Substitutions in a minibinder against cytochrome b5

The target was cytochrome b5 from leotiomyceta, possibly a single domain of the protein.

Target sequence: MTSPRHFTPAEIARHSTSSDLWIIIDGDVYDLSTFTAEHPGGPKVLLGVAGKDATKMFHKFHRDSVLRRYRERFWVGTVEWGEEGRRKSRGRFSFRALLKR

Starting binder sequence: GLSEEEREELEEELEEVEEDHGILVLFYGMALFDRREVEAELREAEEEGDEEAVEEAREEREEVLGEMQAQVAYLELMIEVIEELEEELAQ

Folding the sequences together gives this model.
């Protein structure tokens, strides 16, 4: 309905409460606030992921068709990547490496 | 014993797995809503006798169920990894 919005990572990080929860997938921002109260694990379990980049986990389990459905329902805009987007943590745990032991 | 460097590496690994675990818990909860909606769409299509809509809803249902099965398996593995990391860090 309104024009697409662009958000900096700092702006997105402010949406990190049980009633105001956003996440990032593929540079798109999704407002999942309506799910926090109804999520089977309760709103507290989700506070740790508010504002986080869920791209890796999303693509591990979902096809593009799921993303299109989520876009229609929850999308609020895109991430305005600056140098922060390129400074994401590196050397993080490789789930696959641990499984291969 | 763990060296100081080994402890720091394990703590970083635990933090990463815990973050990923939380994200997947979120997605699993969303998948439960998706399953419920797709099953309702399937029932509607069946009542209307719309065979093309029935086939589409069945395919979507199978896709959601497959995703949920993969998510559950991975959540179980993450819990084992978290427990192993916590045990290592306790000593």
């Amino acid at each position: 309905m309104t024009s697409p919005r662009h958000f900096t990572p700092a702006e997105i990080a402010r949406h990190s409460t049980s009633s105001d929860l956003w996440i990032i997938i593929d540079g798109d921002v999704y407002d999942l606030s309506t799910f926090t109260a109804e999520h089977p694990g309760g709103p507290k379990v989700l506070l740790g992921v508010a504002g986080k980049d869920a791209t890796k986990m999303f693509h591990k389990f979902h096809r593009d068709s799921v993303l299109r459905r989520y876009r229609e329902r929850f999308w609020v805009g895109t991430v305005e990547w600056g140098e922060e987007g390129r400074r994401k943590s590196r050397g993080r745990f490789s789930f696959r490496a641990l499984l291969k032991r | 014993g763990l060296s100081e460097e080994e402890r720091e590496e394990l703590e970083e690994e635990l933090e990463e797995v815990e973050e990923d675990h939380g994200i997947l818990v979120l997605f699993y909860g969303m998948a439960l809503f998706d399953r419920r909606e797709v099953e309702a769409e399937l029932r509607e299509a069946e009542e209307e006798g719309d065979e093309e809509a029935v086939e589409e809803a069945r395919e979507e249902r199978e896709e959601v169920l497959g995703e949920m099965q993969a998510q559950v398996a991975y959540l179980e593995l993450m819990i084992e990894v978290i427990e192993e990391l916590e045990e290592e860090l306790a000593q």

All structures and binding outcomes here were predicted by computation, and none was measured in an assay.

The first candidate, F27Q/L77F, was predicted to leave the binder far less able to bind the target. In the starting design, Phe27 on helix 1 lay among the target's Ile23, Ile25, Ala54, Met57, Phe58 and His62, while Leu77 on helix 2 rested against target Leu99. The candidate could not be placed reliably, so its contacts were unknown. Putting a polar amide into such a greasy pocket was a plausible cause, although the bulkier Phe77 may have contributed. The starting design remained the parent, the best design so far on which each new candidate was built.

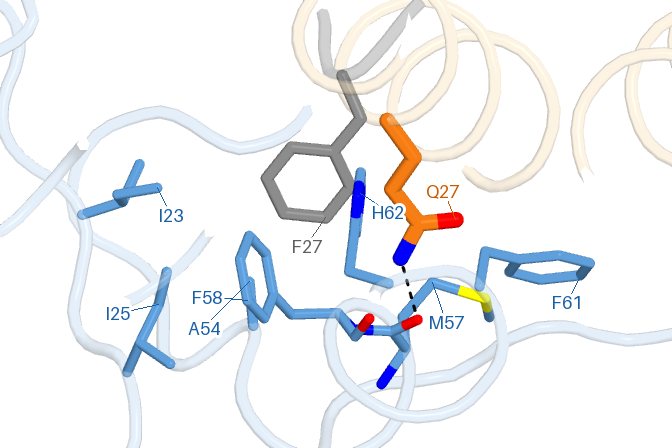
F27Q near target Ile23, Ile25, Met57 and Phe58, with the old side chain gray, the new one orange and the target's residues blue. These views use one predicted model apiece and draw its polar contacts as dashes; the discussion ignores those that don't recur across predictions.

Consider next L26W/Y74L, which greatly worsened predicted binding. The binder's Leu26 had touched target Ile23, Leu32 and Leu46, and its Tyr74 had covered target Met57, Lys60, Phe61 and Phe95. Again no dependable model of the complex emerged. Tryptophan may have been too large for the first site, or leucine too small for the second, and the two effects could not be separated.

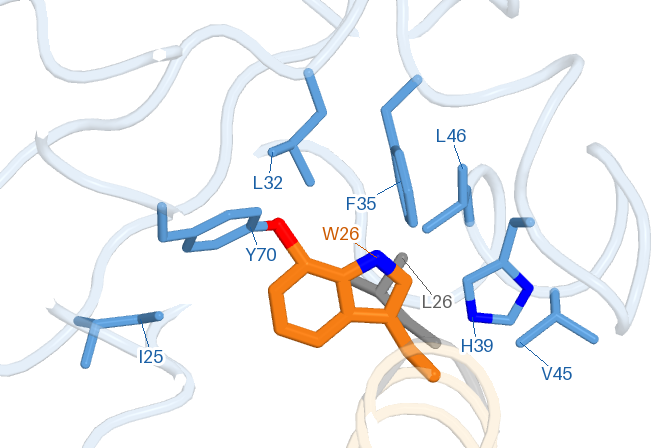
L26W with target Leu32, Phe35 and Leu46.

Bearing A31S/E67Y, the binder was expected to bind more strongly. Position 31 only grazed the target as either alanine or serine. On helix 2, Glu67 had met target His62 alone, whereas Tyr67 also reached target Phe61 and Val66. An aromatic ring probably suited this largely nonpolar patch better than a carboxylate, though the serine was never tested separately. Both substitutions were carried forward.

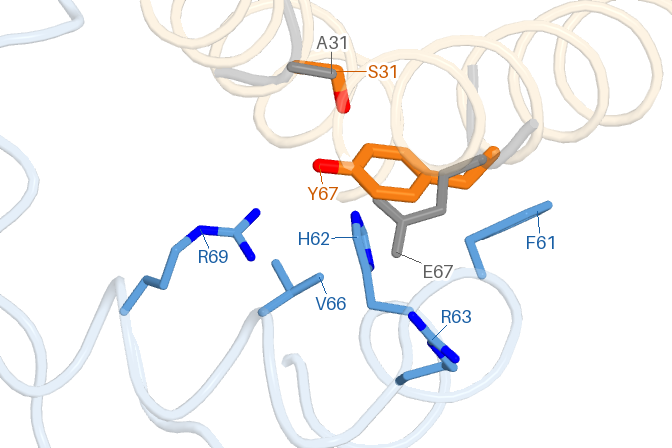
E67Y and A31S with target Phe61, His62 and Val66.

Predicted binding by E19V/G29A surpassed that of the parent. The binder's Val19 leaned on target Lys52, as Glu19 had done. Gly29 had only skimmed target His39 and Pro40, but Ala29 packed against target Phe35 and Glu38. Alanine adds a methyl group and favors a helix more than glycine does, and either property may have helped. Both substitutions were kept, despite the loss of a backbone hydrogen bond from binder Val25 to target His39.

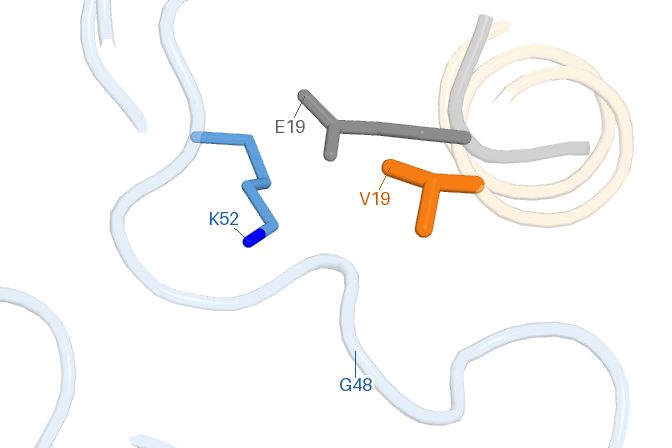
E19V with target Gly48 and Lys52.

The E16M/G22M candidate was thought to leave the binder less able to bind. Its Met16 made only glancing contact with the target loop around Arg92, much like the glutamate before it. Met22 pressed on target Val45 and Gly48, where glycine had hardly touched, and the binder's Val25 lost its contact with target Val45. The long side chain at position 22 may have crowded its neighbors. The parent was retained.

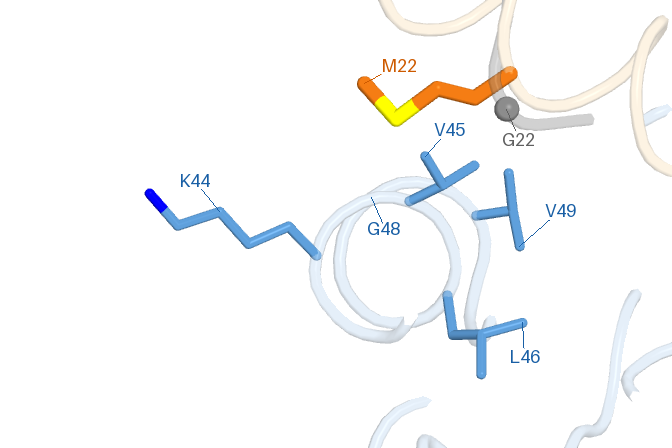
G22M with target Val45, Gly48 and Val49.

Now take E16D/D20A/F33W/D34L, which improved binding in the model. The binder's Asp16 formed a salt bridge with target Arg92, which Glu16 had merely brushed. Ala20 lay against target Met57 and Phe93, removing a charge from a nonpolar spot. Trp33 kept the phenylalanine's contacts with target Phe35 and Arg73 and extended to Tyr70 and Phe74. Leu34 gave up the aspartate's hydrogen bond to target Tyr70 but packed on that ring and on Arg69. Salt bridges also appeared from binder Glu13 to target Arg101 and from binder Glu41 to target Arg69. Broader hydrophobic coverage may explain the gain, but no single substitution could be credited. This candidate became the parent.

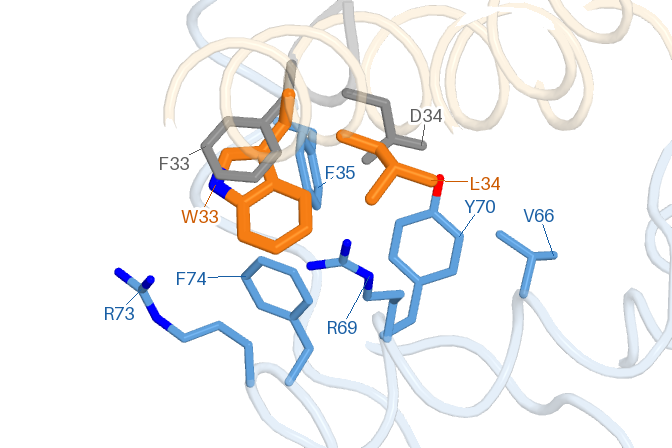
F33W and D34L with target Phe35, Arg69, Tyr70, Arg73 and Phe74.

With M30Y/L77R, the binder was predicted to bind far less strongly. Its Met30 had nestled among target Leu32, Phe35 and Tyr70, with a backbone hydrogen bond to Tyr70. Tyr30 reached target Phe74 but lost Leu32 and the hydrogen bond. Arg77, like the leucine it replaced, scarcely met the target. The whole binder shifted and its Trp33 came off target Phe35, suggesting that the rigid ring fitted poorly where flexible methionine had been, although the new charge could also have mattered.

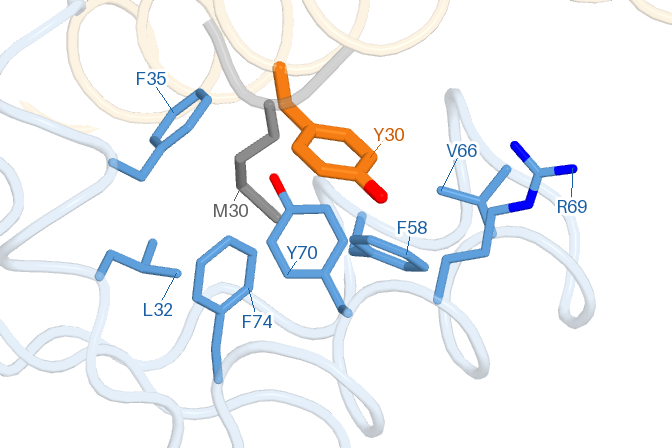
M30Y with target Leu32, Phe35, Tyr70 and Phe74.

Computed binding by I23M/W33E trailed the parent's by a wide margin. The binder's Met23 preserved the isoleucine's contacts with target Val49, Ala54 and Met57 and added Lys52. Glu33, however, held only target Phe35, abandoning Tyr70, Arg73 and Phe74. Trading a broad ring for a charge in this aromatic cluster seemed the likelier cause.

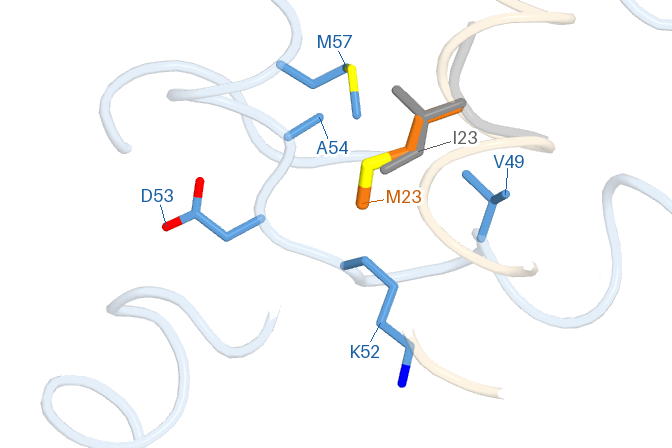
I23M with target Val49, Lys52, Ala54 and Met57.

M30I/E63Y was expected to leave the binder much less able to bind. Its Ile30 touched the same target residues as methionine but lacked the backbone hydrogen bond to Tyr70, and binder Trp33 lost that tyrosine too. On helix 2, Tyr63 packed on target Arg63 in place of the glutamate's salt bridge, and binder Glu60 paired with that arginine instead. Both replacements of Met30 had thus accompanied a lost hydrogen bond and disturbed Trp33 packing, hinting that an unbranched, flexible chain fitted best.

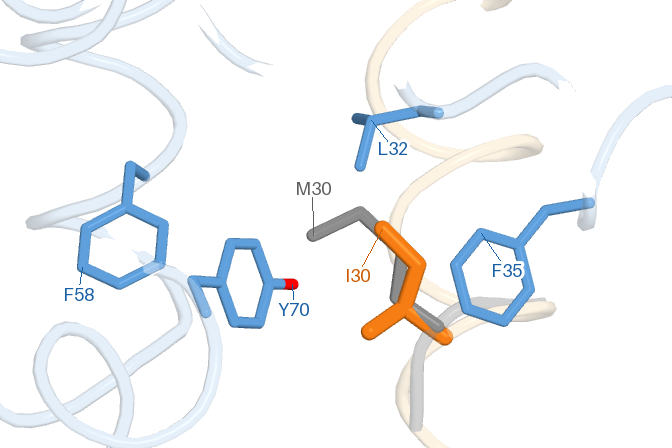
M30I with target Leu32, Phe35 and Tyr70.

Consider F27Y/A29I/E63M/Y74W, which sharply worsened predicted binding. In the parent, Phe27 occupied the pocket at target Met57 and Phe58, Ala29 touched target Phe35, Glu63 paired with target Arg63, and Tyr74 lay on target Phe61, Phe95 and Leu99. The candidate had no trustworthy placement. Burying a hydroxyl at position 27 could have been costly, echoing the glutamine tried there, but the other substitutions were not excluded.

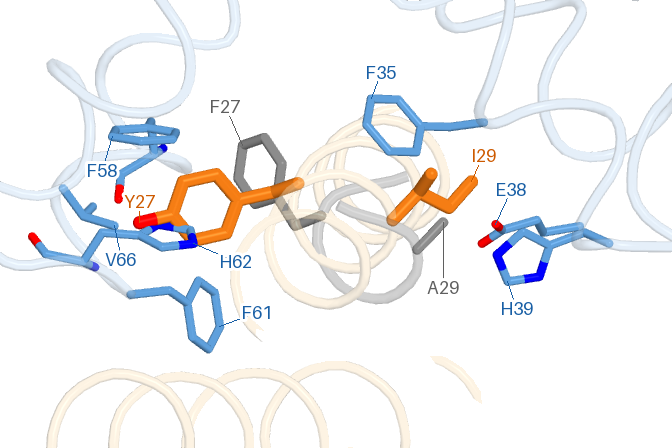
F27Y and A29I, laid onto the parent's pose, with target Phe35, His39, Phe58 and His62.

Bearing L34Y/V81E, the binder was modelled as binding much less strongly. Its Tyr34 kept the leucine's contacts and added target Val66. Glu81 exchanged the valine's packing on target Leu98 and Arg101 for a salt bridge with Lys100. Meanwhile binder Glu13 lost target Arg101, and binder Ala20 lost target Met57 and Phe93. The charge at position 81 may have unsettled this end of the interface, or the larger ring at 34 may have been ill accommodated.

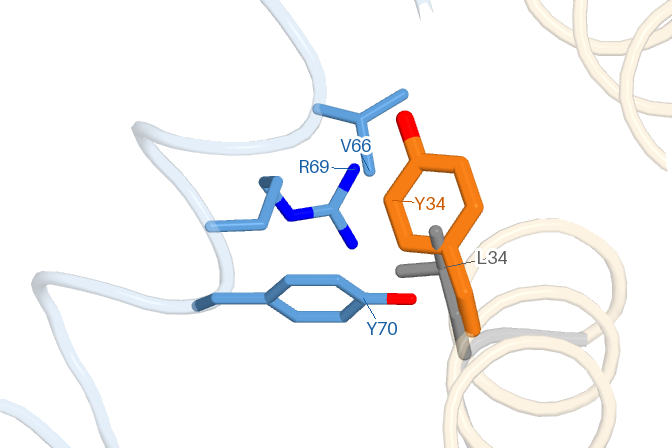
L34Y with target Val66, Arg69 and Tyr70.

Predicted binding by I23V/E60S resembled that of the parent, which stayed in place. The binder's Val23 held target Val49 and Met57 and traded Ala54 for the target's own Ile23. Ser60 lost the glutamate's salt bridge to target Arg69. A smaller hydrophobic residue apparently sufficed at 23, and the salt bridge seemed dispensable.

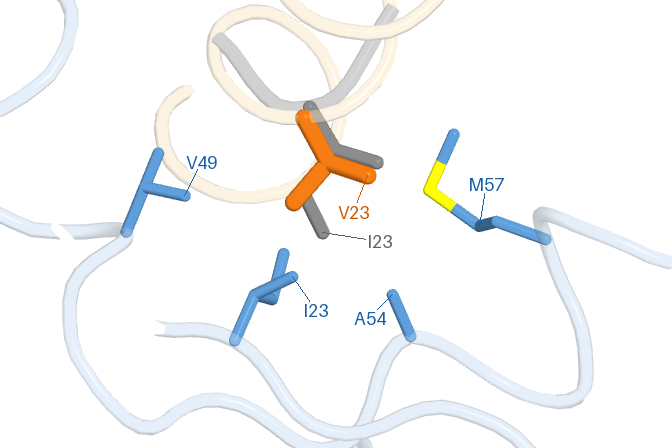
I23V with the target's Ile23, Val49, Ala54 and Met57.

A20V/L24I/E60L/V81A was thought to leave the binder about as able to bind, and was not adopted. Its Val20 kept target Met57 but lost Phe93, while Ile24 covered target Met57 and Phe61 as leucine had. Leu60 gave up the salt bridge to target Arg69, and Ala81 made no lasting contact. Lost packing at position 81 therefore seemed insufficient to explain the earlier decline with glutamate there.

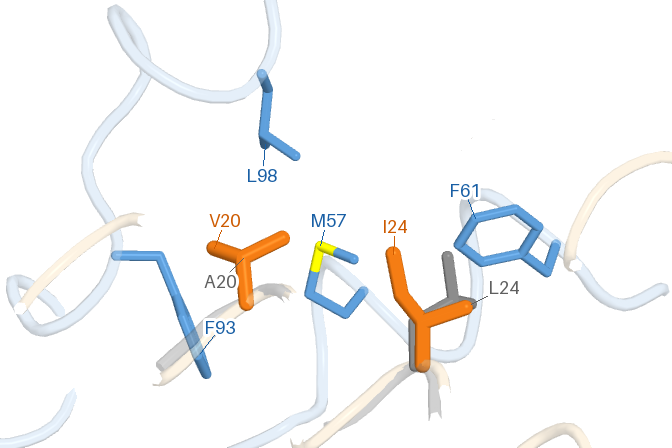
A20V and L24I with target Met57, Phe61 and Phe93.

Then take G22P/Y74I, which greatly worsened computed binding. The binder's Pro22 packed on target Val45 and Val49, but nearby Val19, Ile23 and Leu26 on the binder each lost contact with part of the target. Proline lacks the amide hydrogen needed within a helix and may have distorted helix 1. Ile74 kept target Phe61 and Phe95 but no longer reached Leu99, so either substitution could have been responsible.

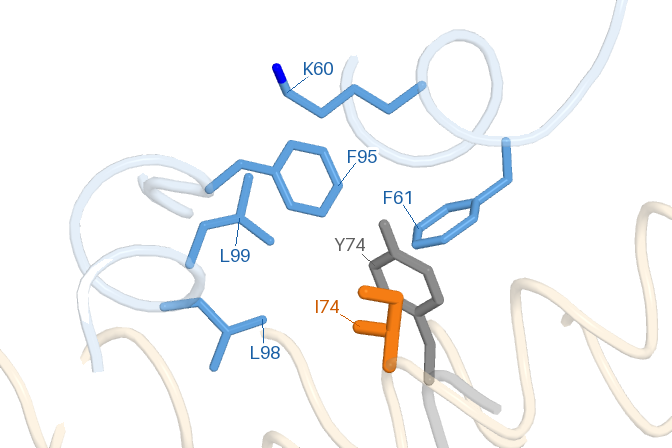
Y74I with target Phe61, Phe95 and Leu99.

Carrying D16Q/A29L/E63T/Y74W, the binder was expected to bind with essentially unchanged strength, so the parent stood. Its Gln16 and Thr63 lost the salt bridges to target Arg92 and Arg63. Leu29 added target His39 to Phe35, and Trp74 added target Lys60 and Leu98 to the tyrosine's contacts. Extra packing may have offset the lost charge pairs. Tryptophan at 74 was evidently tolerable here, which pointed to its companion substitutions in the earlier candidate that contained it.

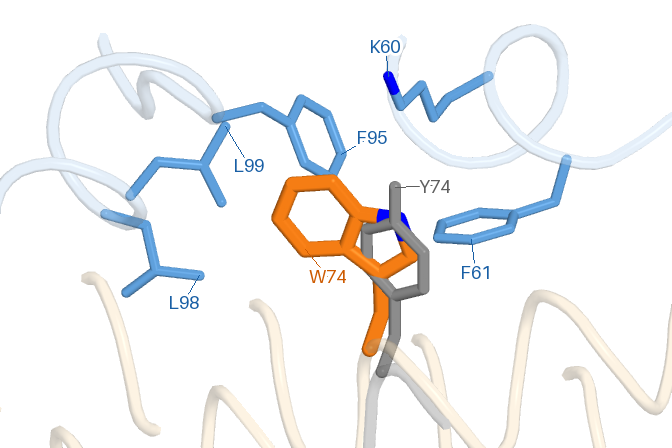
Y74W with target Lys60, Phe61, Phe95, Leu98 and Leu99.

Modelled binding by V25R/L85K was close to the parent's, and neither substitution was kept. The binder's Arg25 retained target His39 but lost Val45. Lys85 left target Arg101, on which leucine had packed, and binder Glu13 lost its salt bridge to that arginine. These contacts appeared to contribute little.

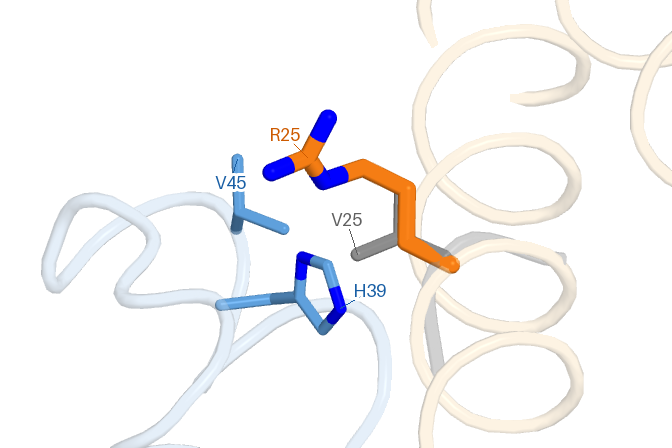
V25R with target His39 and Val45.

V25I/E60D was predicted to leave the binder about as able to bind as the parent. Its Ile25 stayed on target His39 and swapped Val45 for Pro40, while Asp60 preserved the salt bridge to target Arg69. Both substitutions conserved the side chain's chemistry, consistent with the similar outcome, and the parent was retained.

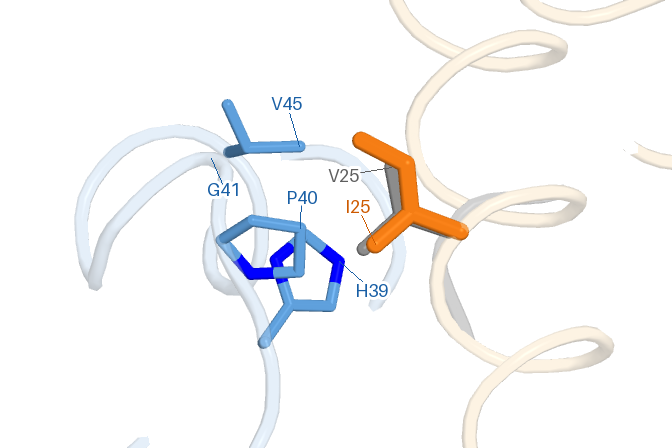
V25I with target His39, Pro40 and Val45.

The best design overall thus carried E16D/E19V/D20A/G29A/A31S/F33W/D34L/E67Y. It had a confidently modelled interface and was predicted to bind far better than the starting design.

Final binder sequence: GLSEEEREELEEELEDVEVAHGILVLFYAMSLWLRREVEAELREAEEEGDEEAVEEAREEREEVLGYMQAQVAYLELMIEVIEELEEELAQ

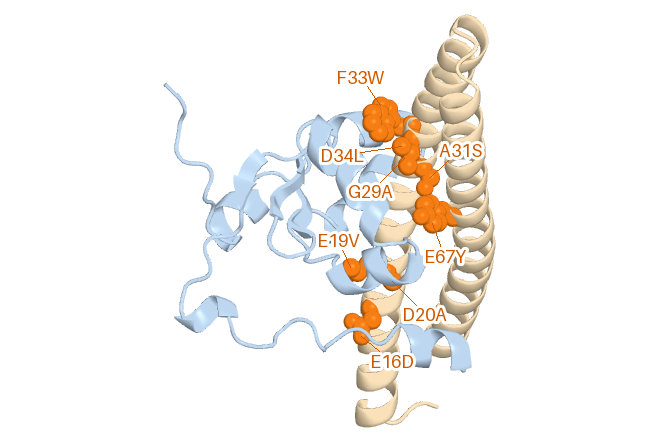
The whole final complex, with the target pale blue, the binder pale orange and side chains that differ from the start as orange spheres.

The predictions favored a hydrophobic face on helix 1, although substitutions always came in groups and each assignment was an inference. That face had Phe27 in the pocket at target Met57 and Phe58, Leu26 and Met30 against target Leu32 and Phe35, and Trp33 and Leu34 around target Tyr70. Modest nonpolar side chains suited binder positions 20, 23, 24 and 29. On helix 2, the models favored tyrosine at 67, beside target His62 and Val66, and a large aromatic residue at 74, across target Phe61, Phe95 and Leu99.

Binder positions 25, 60 and 85 tolerated quite different side chains, and the salt bridges from 16 and 63 appeared expendable when packing grew elsewhere. The predictions argued against polar groups at 27, replacing Gly22 or Met30, tryptophan at 26, tyrosine at 34, aliphatic residues at 74, phenylalanine or arginine at 77, and glutamate at 33 or 81.